The target is a dinitrogenase iron-molybdenum cofactor biosynthesis domain-containing protein from Methanococcus maripaludis: MRIAIASEGKDSNSEISSAAARAPYFLIYEDNKLIEAMKNPFAIGGGGAGWSVAHIMAKNKVDLFIAGKIGENLESALKGKNITFKEESGKKVSDIFEKM

The starting binder is an antibody Fv: VH: EVQLVQSGAEVKKPGASVKVSCEASGYNFTDSIINWVRQATGQGPEWMGWMYPENDYTGYAQKFQGRVTLTGDTSISTAYMELSSLRSEDTAVYYCARRTVSKDPDLAGSFDLWGRGTLVTVSS VL: DIVMTQSPSILSASVGDRVTITCRASQTVNDYLAWYQQKPAEAPKLLIYKTSNLYSGVPSRFSGSGSGTEFTLTISSLQPDDFGIYYCQQFFGPSFNFGQGTKVEIK

Modelled complex:
């Protein structure tokens, strides 16, 4: 199972980002192990970041996308790619895996 | 000193492939997306796709999906566009262009730096 | 895909004229609209970004306006260096389409 988490930083101690498609980083986990700290090229500028980010998530075979807040455009784009999503506000990335 | 330097003109036969290079200098190649745009004589520019050098992620225009491959080599700060199954309609100048690296959110996302273009001629 | 349509296709004008070029999007692009100038045998050069902001080094006689689906580029007093082809581009995404161009030529 691949999980992508919108993150304010590069590691698991970072806060989960509420900027969602505009988050500075996406941390990609496979079977609860960090496999990539992806710098987000759509964090700043242009429109339609949700579509571009959903495309990147699909290319990485992401099953679940987690952010502090997920807006309508990103939600629609994730649904169109059959990617499940969840909001987790006020938490660190590591909090997602605490029962390990 | 900030520039994108493209490979030279190419002449190809229908059915062949072409690979155009775009070398970045004067800025950190992995900081920004490279876009590819082509322009046939007397026509407007046509956006083909983007590639992010940091991780080789791509997005393609639907028209070119399946025929175009965008790649990068960070060791030599170079992006590549490969177009396969060439037809005479693919005769055009092919440009690489940088998505802005500005922290100004209004300027960010626009194409502020372009290569000089590479003429690709497809003829039988 | 968002289709970008410019008018007119060709505009004949004299030095000193006020010139207006329009760009229409097939659906809203909000204000994510740029204008480029292209001289013969050169790449396009960015003139205006996000509808109305002048790019560095662009003369103040250039201005842009609009929102949503309808945008204009205005040259308040045409100069000899301003003859060329002008393109709009939406960068709302997910495609980043250009208009077909407007050629501004000497009358």

All structures and binding effects here are computed, not measured. Binder residues carry the prefix H: (heavy chain) or L: (light chain) and are numbered sequentially along each chain; unprefixed residues belong to the target.

The site centres on a target loop holding Pro41, Phe42, Ile44 and a run of glycines from Gly45 to Gly48. CDR-H3 and the light chain meet the glycines, while CDR-H1 and CDR-H2 cover Pro41 and Phe42. CDR-H2 also reaches Met38 on a strand and Ile56 and Asn60 on a helix.

## Variant 1: L:Phe91

If the binder takes on leucine in place of L:Phe91, its predicted engagement with the target is enhanced. This CDR-L3 position gives up its contact with Gly46 but keeps a backbone hydrogen bond to Gly47, and neighbouring L:Phe92 settles against Gly48. A smaller side chain may let the loops fit more closely. The leucine is carried forward.

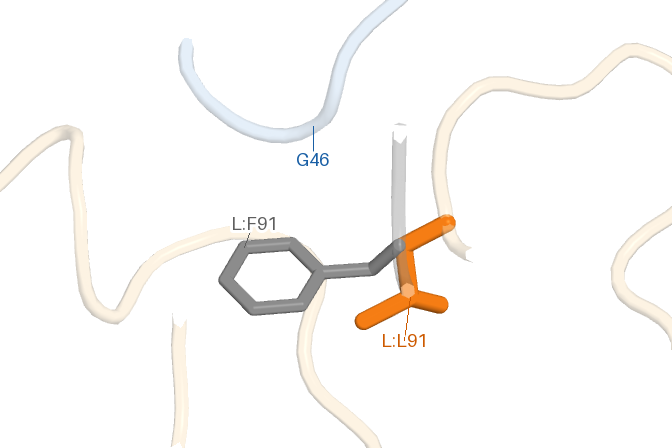
Leucine in place of L:Phe91 near Gly46, with the old side chain gray, the new one orange and the target blue. In every panel, a dashed line is a polar contact in that particular model; the text goes by what most predictions agree on, which may be fewer bonds.

## Variant 2: H:Tyr57, H:Arg99, L:Phe92

With tryptophan in place of H:Tyr57, glycine in place of H:Arg99 and tyrosine in place of L:Phe92, affinity is estimated to be far lower than that of the best design so far. The original tyrosine hydrogen-bonds to Glu36 and Asn60, the arginine bonds to the target loop's backbone, and the phenylalanine rests against Gly47, Gly48 and Trp51. The variant cannot be placed reliably, and no single substitution can be blamed.

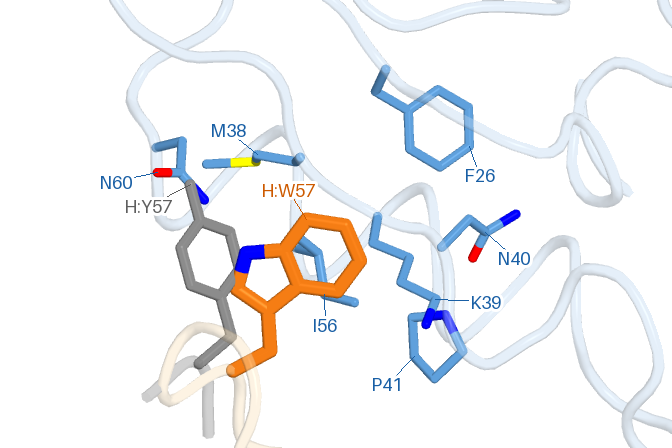
Tryptophan in place of H:Tyr57, with Met38, Pro41, Ile56 and Asn60.

## Variant 3: H:Arg99

As for valine in place of H:Arg99, this binder is predicted to hold the target far more loosely. The CDR-H3 arginine donates hydrogen bonds to the backbone of Pro41, Ile44 and Gly45. Valine has neither the reach nor the polar tip, which may be why no dependable binding arrangement emerges.

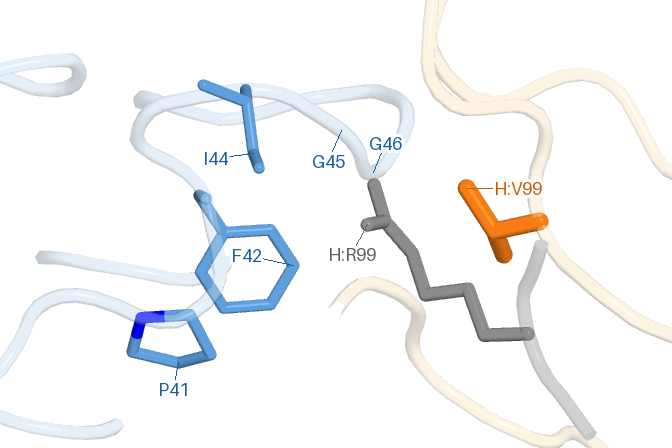
Valine in place of H:Arg99, with Pro41, Phe42, Ile44 and Gly45.

## Variant 4: H:Tyr52

If glutamine stands in place of H:Tyr52, engagement is expected to be severely impaired. The CDR-H2 tyrosine lies against Lys39 and Pro41, whereas the variant's position on the target is uncertain. Aromatic rings stack well on proline, and a flexible amide is probably a poor substitute for that flat face.

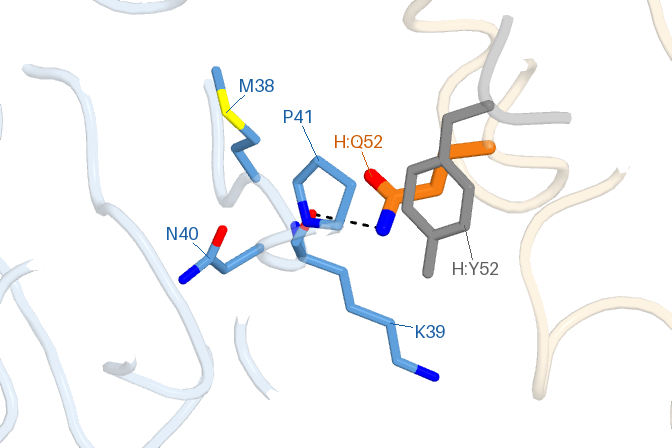
Glutamine in place of H:Tyr52, beside Met38 through Pro41.

## Variant 5: H:Asn55, H:Arg99

With valine in place of H:Asn55 and tryptophan in place of H:Arg99, estimated affinity falls far below that of the best design so far. The asparagine only grazes Glu36, Met38 and Lys39, so losing the arginine's backbone bonds is the likelier cause. Without a trustworthy model of the new complex, that remains an inference.

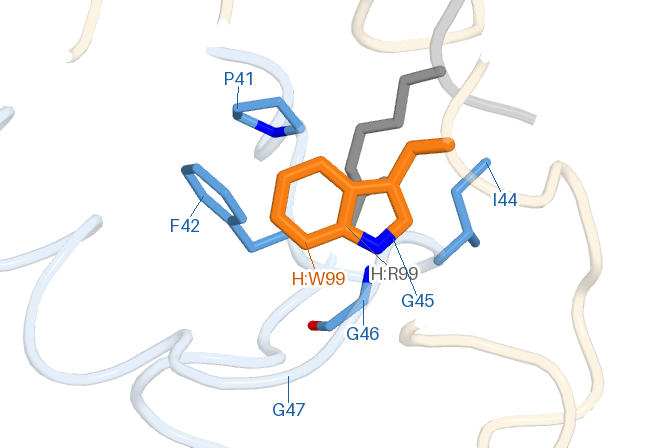
Tryptophan in place of H:Arg99, with Pro41, Phe42 and Ile44 through Gly47.

## Variant 6: H:Asn55, H:Tyr57

Given glycine in place of H:Asn55 and arginine in place of H:Tyr57, the binder is predicted to bind much more loosely. The asparagine makes little contact, but the tyrosine covers Met38 and Ile56, a nonpolar patch where a charge may be costly. Glycine could also loosen CDR-H2. The new complex is too uncertain to separate these ideas.

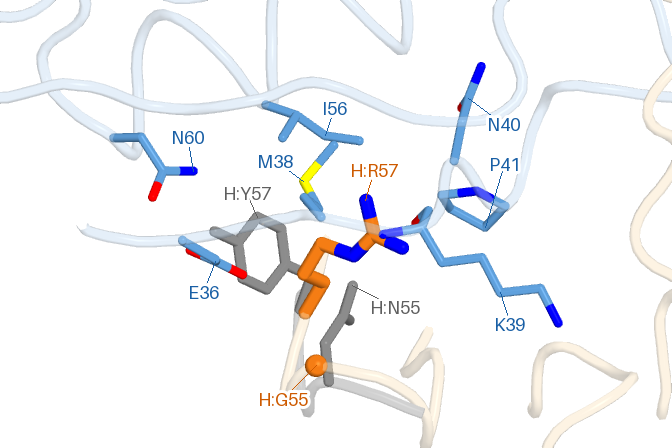
Arginine in place of H:Tyr57 and glycine in place of H:Asn55, overlaid on the earlier design's pose near Glu36, Met38 and Ile56.

## Variant 7: H:Tyr57, H:Asp106

If the binder takes on leucine in place of H:Tyr57 and asparagine in place of H:Asp106, modelled engagement is enhanced. Leucine forfeits the hydrogen bonds to Glu36 and Asn60, keeps Met38 and Ile56, and adds Pro41, suggesting that nonpolar fit matters more here than those bonds. H:106 has no lasting target contact before or after, though removing its charge may contribute. Both substitutions are carried forward.

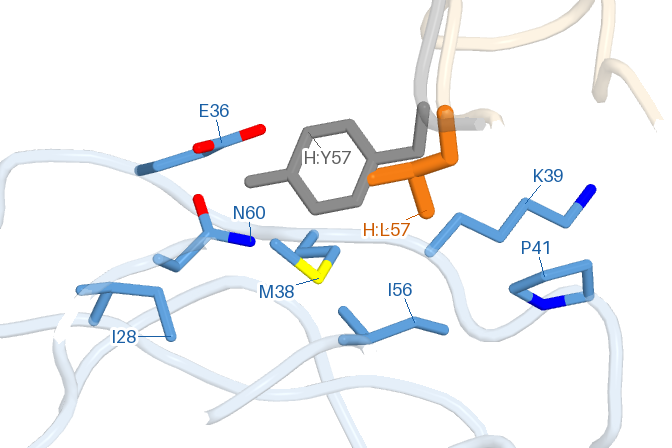
Leucine in place of H:Tyr57, with Glu36, Met38, Pro41, Ile56 and Asn60.

## Variant 8: H:Arg99, H:Ala108

The variant with serine in place of H:Arg99 and glycine in place of H:Ala108 has a lower estimated affinity than the best design so far. The arginine touches Phe42 and bonds to the backbone of Pro41 and Gly45. Serine does neither, although it avoids the like charge of nearby Arg22. Glycine loses alanine's contact with Ile44, and its backbone bond moves from Gly46 to Gly47. Either change could contribute.

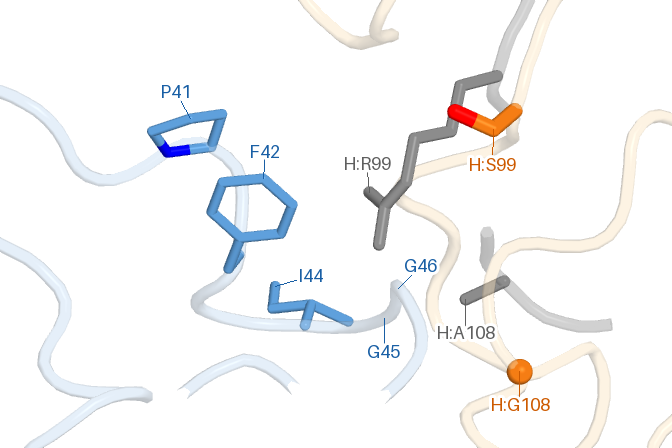
Serine in place of H:Arg99 and glycine in place of H:Ala108, with Pro41, Phe42 and Ile44 through Gly46.

## Variant 9: H:Tyr52, H:Asn55

With isoleucine in place of H:Tyr52 and tyrosine in place of H:Asn55, predicted binding is far looser. In the best design so far, H:Tyr52 sits on Pro41 and H:Asn55 hydrogen-bonds to the Lys39 backbone. The variant finds no convincing placement, plausibly because the pair disturbs both interactions.

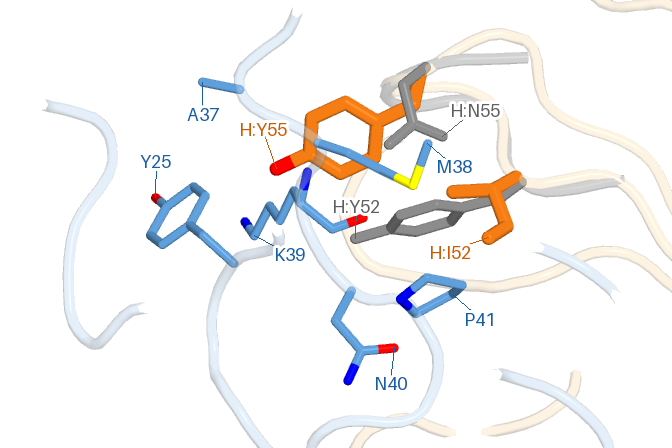
Isoleucine in place of H:Tyr52 and tyrosine in place of H:Asn55, overlaid on the earlier design's pose near Lys39 and Pro41.

## Variant 10: H:Gly109

If alanine goes in place of H:Gly109, engagement is predicted to be impaired. Glycine skims Gly45 and Gly46, and alanine only Gly46. Elsewhere, H:Ile33 and H:Arg99 both lose contact with Phe42, and the arginine loses its bond to Gly45. One added methyl group seems enough to shift CDR-H3 and unsettle its neighbours.

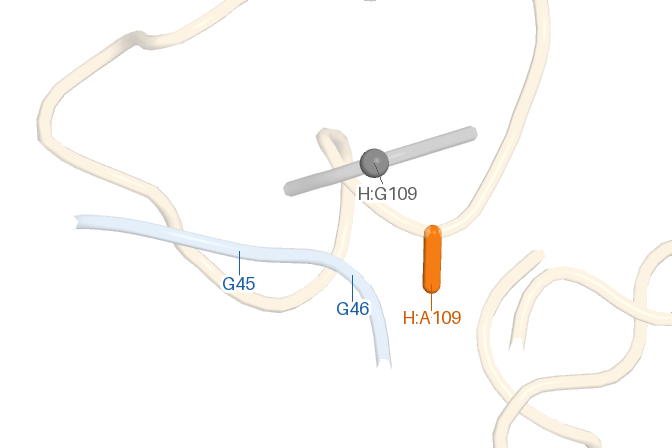
Alanine in place of H:Gly109, beside Gly45 and Gly46.

## Variant 11: H:Asn55

With aspartate in place of H:Asn55, affinity is estimated to be lower than that of the best design so far. The bond to the Lys39 backbone survives, but a negative charge now sits near Glu36. As the two side chains are nearly the same shape, repulsion is the likely explanation. H:Arg99 also parts from Phe42, and L:Phe92 no longer nestles against Gly48.

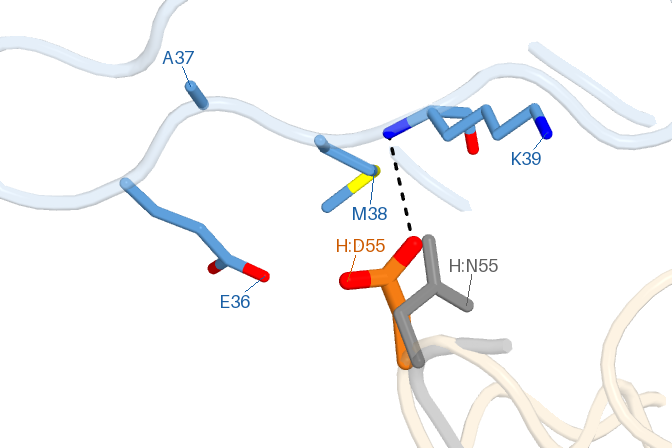
Aspartate in place of H:Asn55, beside Glu36 through Lys39.

## Variant 12: H:Leu57

As for aspartate in place of H:Leu57, the binder is expected to hold on far more loosely. Leucine fits among Met38, Pro41 and Ile56, where a short carboxylate would probably shed water with little in return. That reasoning rests on chemistry, since the variant's contacts cannot be modelled with confidence.

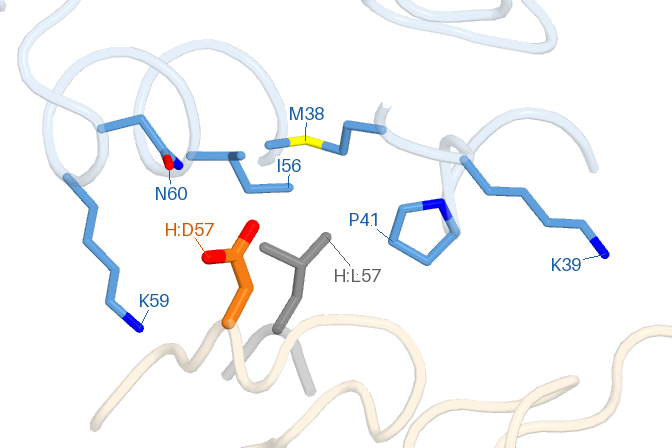
Aspartate in place of H:Leu57, with Met38, Pro41 and Ile56.

## Variant 13: H:Gly59

If the binder takes on methionine in place of H:Gly59, its predicted engagement is roughly preserved. Methionine turns a glancing contact with His55 into a fuller one, while H:Leu57 loses touch with Pro41. Gain and loss may cancel, and the substitution is not kept.

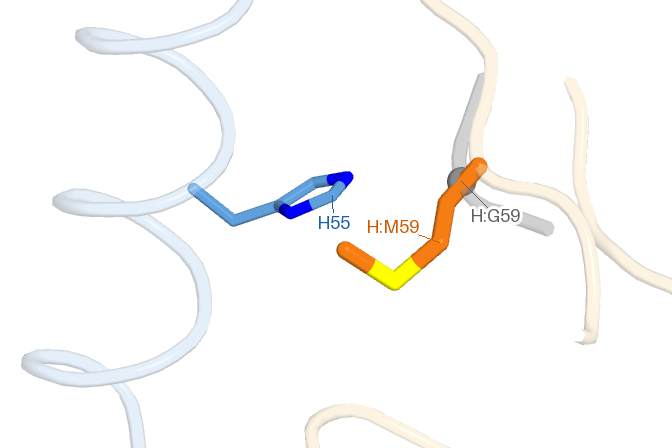
Methionine in place of H:Gly59, beside His55.

## Variant 14: H:Phe29, H:Ala108, L:Phe92

With leucine in place of H:Phe29, glycine in place of H:Ala108 and methionine in place of L:Phe92, affinity is estimated to be higher than that of the best design so far. H:29 has no stable target contact in either form. H:Gly108 gives up Ile44 and bonds to the backbone of Gly47 instead of Gly46. L:Met92 only brushes Gly48 and Asn73, where phenylalanine lay against Gly47 and Gly48 and made a backbone bond to Gly48.

Around them, L:Leu91 moves its backbone bond from Gly47 to Gly48, L:Tyr32 gains Gly48, H:Val101 gains Pro41, and H:Arg99 loses its bond to Gly45. The glycine run appears to shift by one residue against its partners. No substitution earns the credit alone, and all three are carried forward.

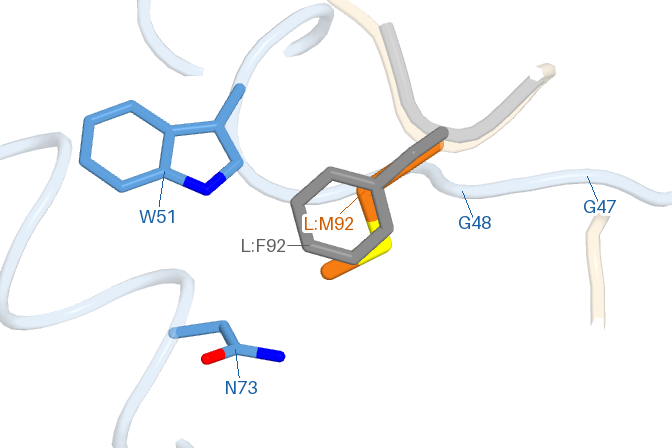
Methionine in place of L:Phe92, with Gly47, Gly48, Trp51 and Asn73.

## Variant 15: H:Pro53, H:Asp104, L:Phe96

Given alanine in place of H:Pro53, glutamate in place of H:Asp104 and leucine in place of L:Phe96, modelled binding is looser. Neither heavy-chain position holds the target directly, and L:96 loses faint contacts with Phe42 and Ser52. H:Thr58 gains a bond to His55, and H:Lys103 and H:Asn106 reach Ile44. However, H:Trp50 leaves Ile56, H:Glu54 leaves Lys39 and H:Leu57 leaves Met38, so a displaced CDR-H2 may outweigh the gains.

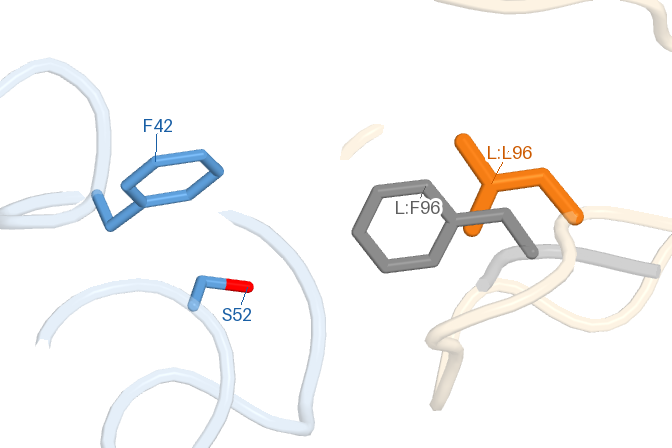
Leucine in place of L:Phe96, with Phe42 and Ser52.

## Variant 16: H:Pro53, H:Pro105

If the binder carries alanine in place of H:Pro53 and arginine in place of H:Pro105, engagement is expected to be impaired. Neither position keeps a target contact before or after. The gains at His55 and Ile44 recur, but the backbone bonds from H:Gly108 to Gly47 and from L:Leu91 to Gly48 disappear, as does the contact of L:Tyr32 with Gly48. Proline restricts backbone motion, so the effect may come through loop shape.

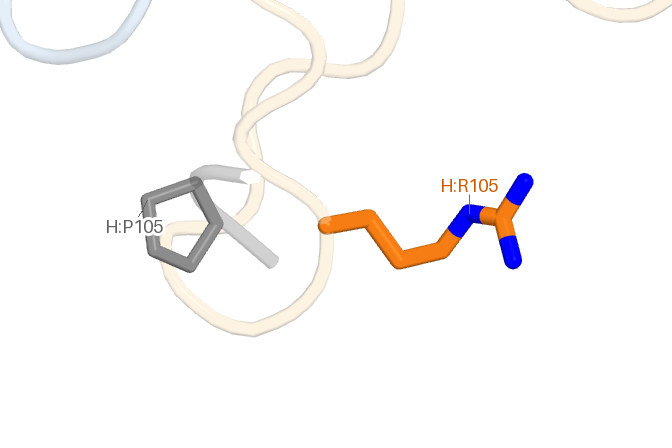
Arginine in place of H:Pro105, with the old binder overlaid on the new pose and no target residue near enough to draw.

## Variant 17: H:Tyr52, H:Gly109, L:Phe96

With arginine in place of H:Tyr52, serine in place of H:Gly109 and leucine in place of L:Phe96, estimated affinity is far below that of the best design so far. The substitutions remove the ring on Pro41, add a side chain beside Gly46 and Gly47, and trim one near Phe42 and Ser52. No reliable complex results. Earlier single substitutions cast suspicion on the first two positions.

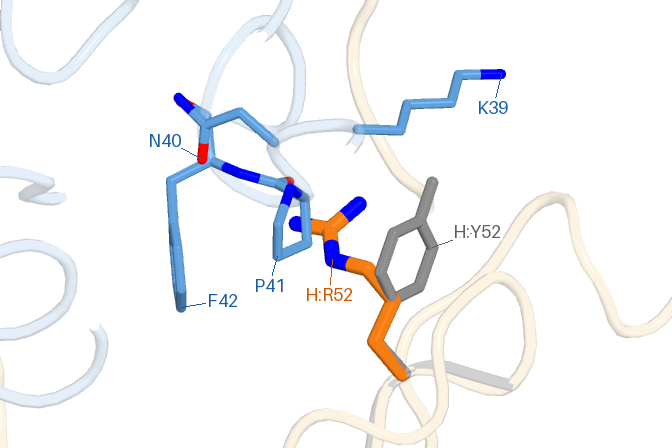
Arginine in place of H:Tyr52, overlaid on the earlier design's pose beside Lys39 through Phe42.

## The design and its target

Variant 14 is the best design overall: VH: EVQLVQSGAEVKKPGASVKVSCEASGYNLTDSIINWVRQATGQGPEWMGWMYPENDLTGYAQKFQGRVTLTGDTSISTAYMELSSLRSEDTAVYYCARRTVSKDPNLGGSFDLWGRGTLVTVSS VL: DIVMTQSPSILSASVGDRVTITCRASQTVNDYLAWYQQKPAEAPKLLIYKTSNLYSGVPSRFSGSGSGTEFTLTISSLQPDDFGIYYCQQLMGPSFNFGQGTKVEIK

It differs from the start by H:Leu29, H:Leu57, H:Asn106, H:Gly108, L:Leu91 and L:Met92. Its predicted binding is far better than the starting design's, with moderate confidence in the modelled interface.

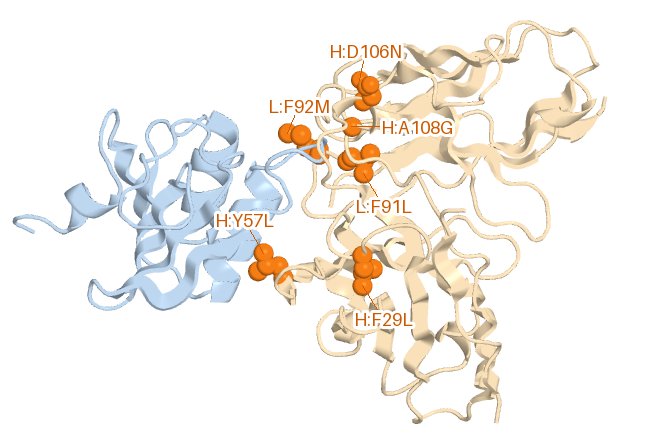
The final complex, with the target pale blue, the binder pale orange and side chains that differ from the start as orange spheres.

The predictions favor a nonpolar cradle around Pro41 and Phe42, formed by H:Ile33, H:Trp50, H:Tyr52 and H:Val101, with H:Leu57 extending it over Met38 and Ile56. They favor keeping the aromatic ring at H:52 and the long arginine at H:99, as every variant replacing either fares worse. In the final model that arginine's steady contact is with Phe42, so its value may lie in reach as much as in hydrogen bonding. At the edge, they prefer neutral asparagine at H:55, bonding to the Lys39 backbone.

The glycine run offers only backbone, and the predictions favor meeting it closely, with backbone bonds from H:Gly108 and L:Leu91, the ring of L:Tyr32 alongside, and glycine at H:109. H:Thr58 on Lys59 and L:Pro94 on Trp51 complete the interface, though neither is tested by substitution.

The predictions disfavor charge at H:57, a negative charge near Glu36 and added bulk at H:109. More tentatively, they disfavor removing the prolines at H:53 and H:105, which are only changed alongside other residues.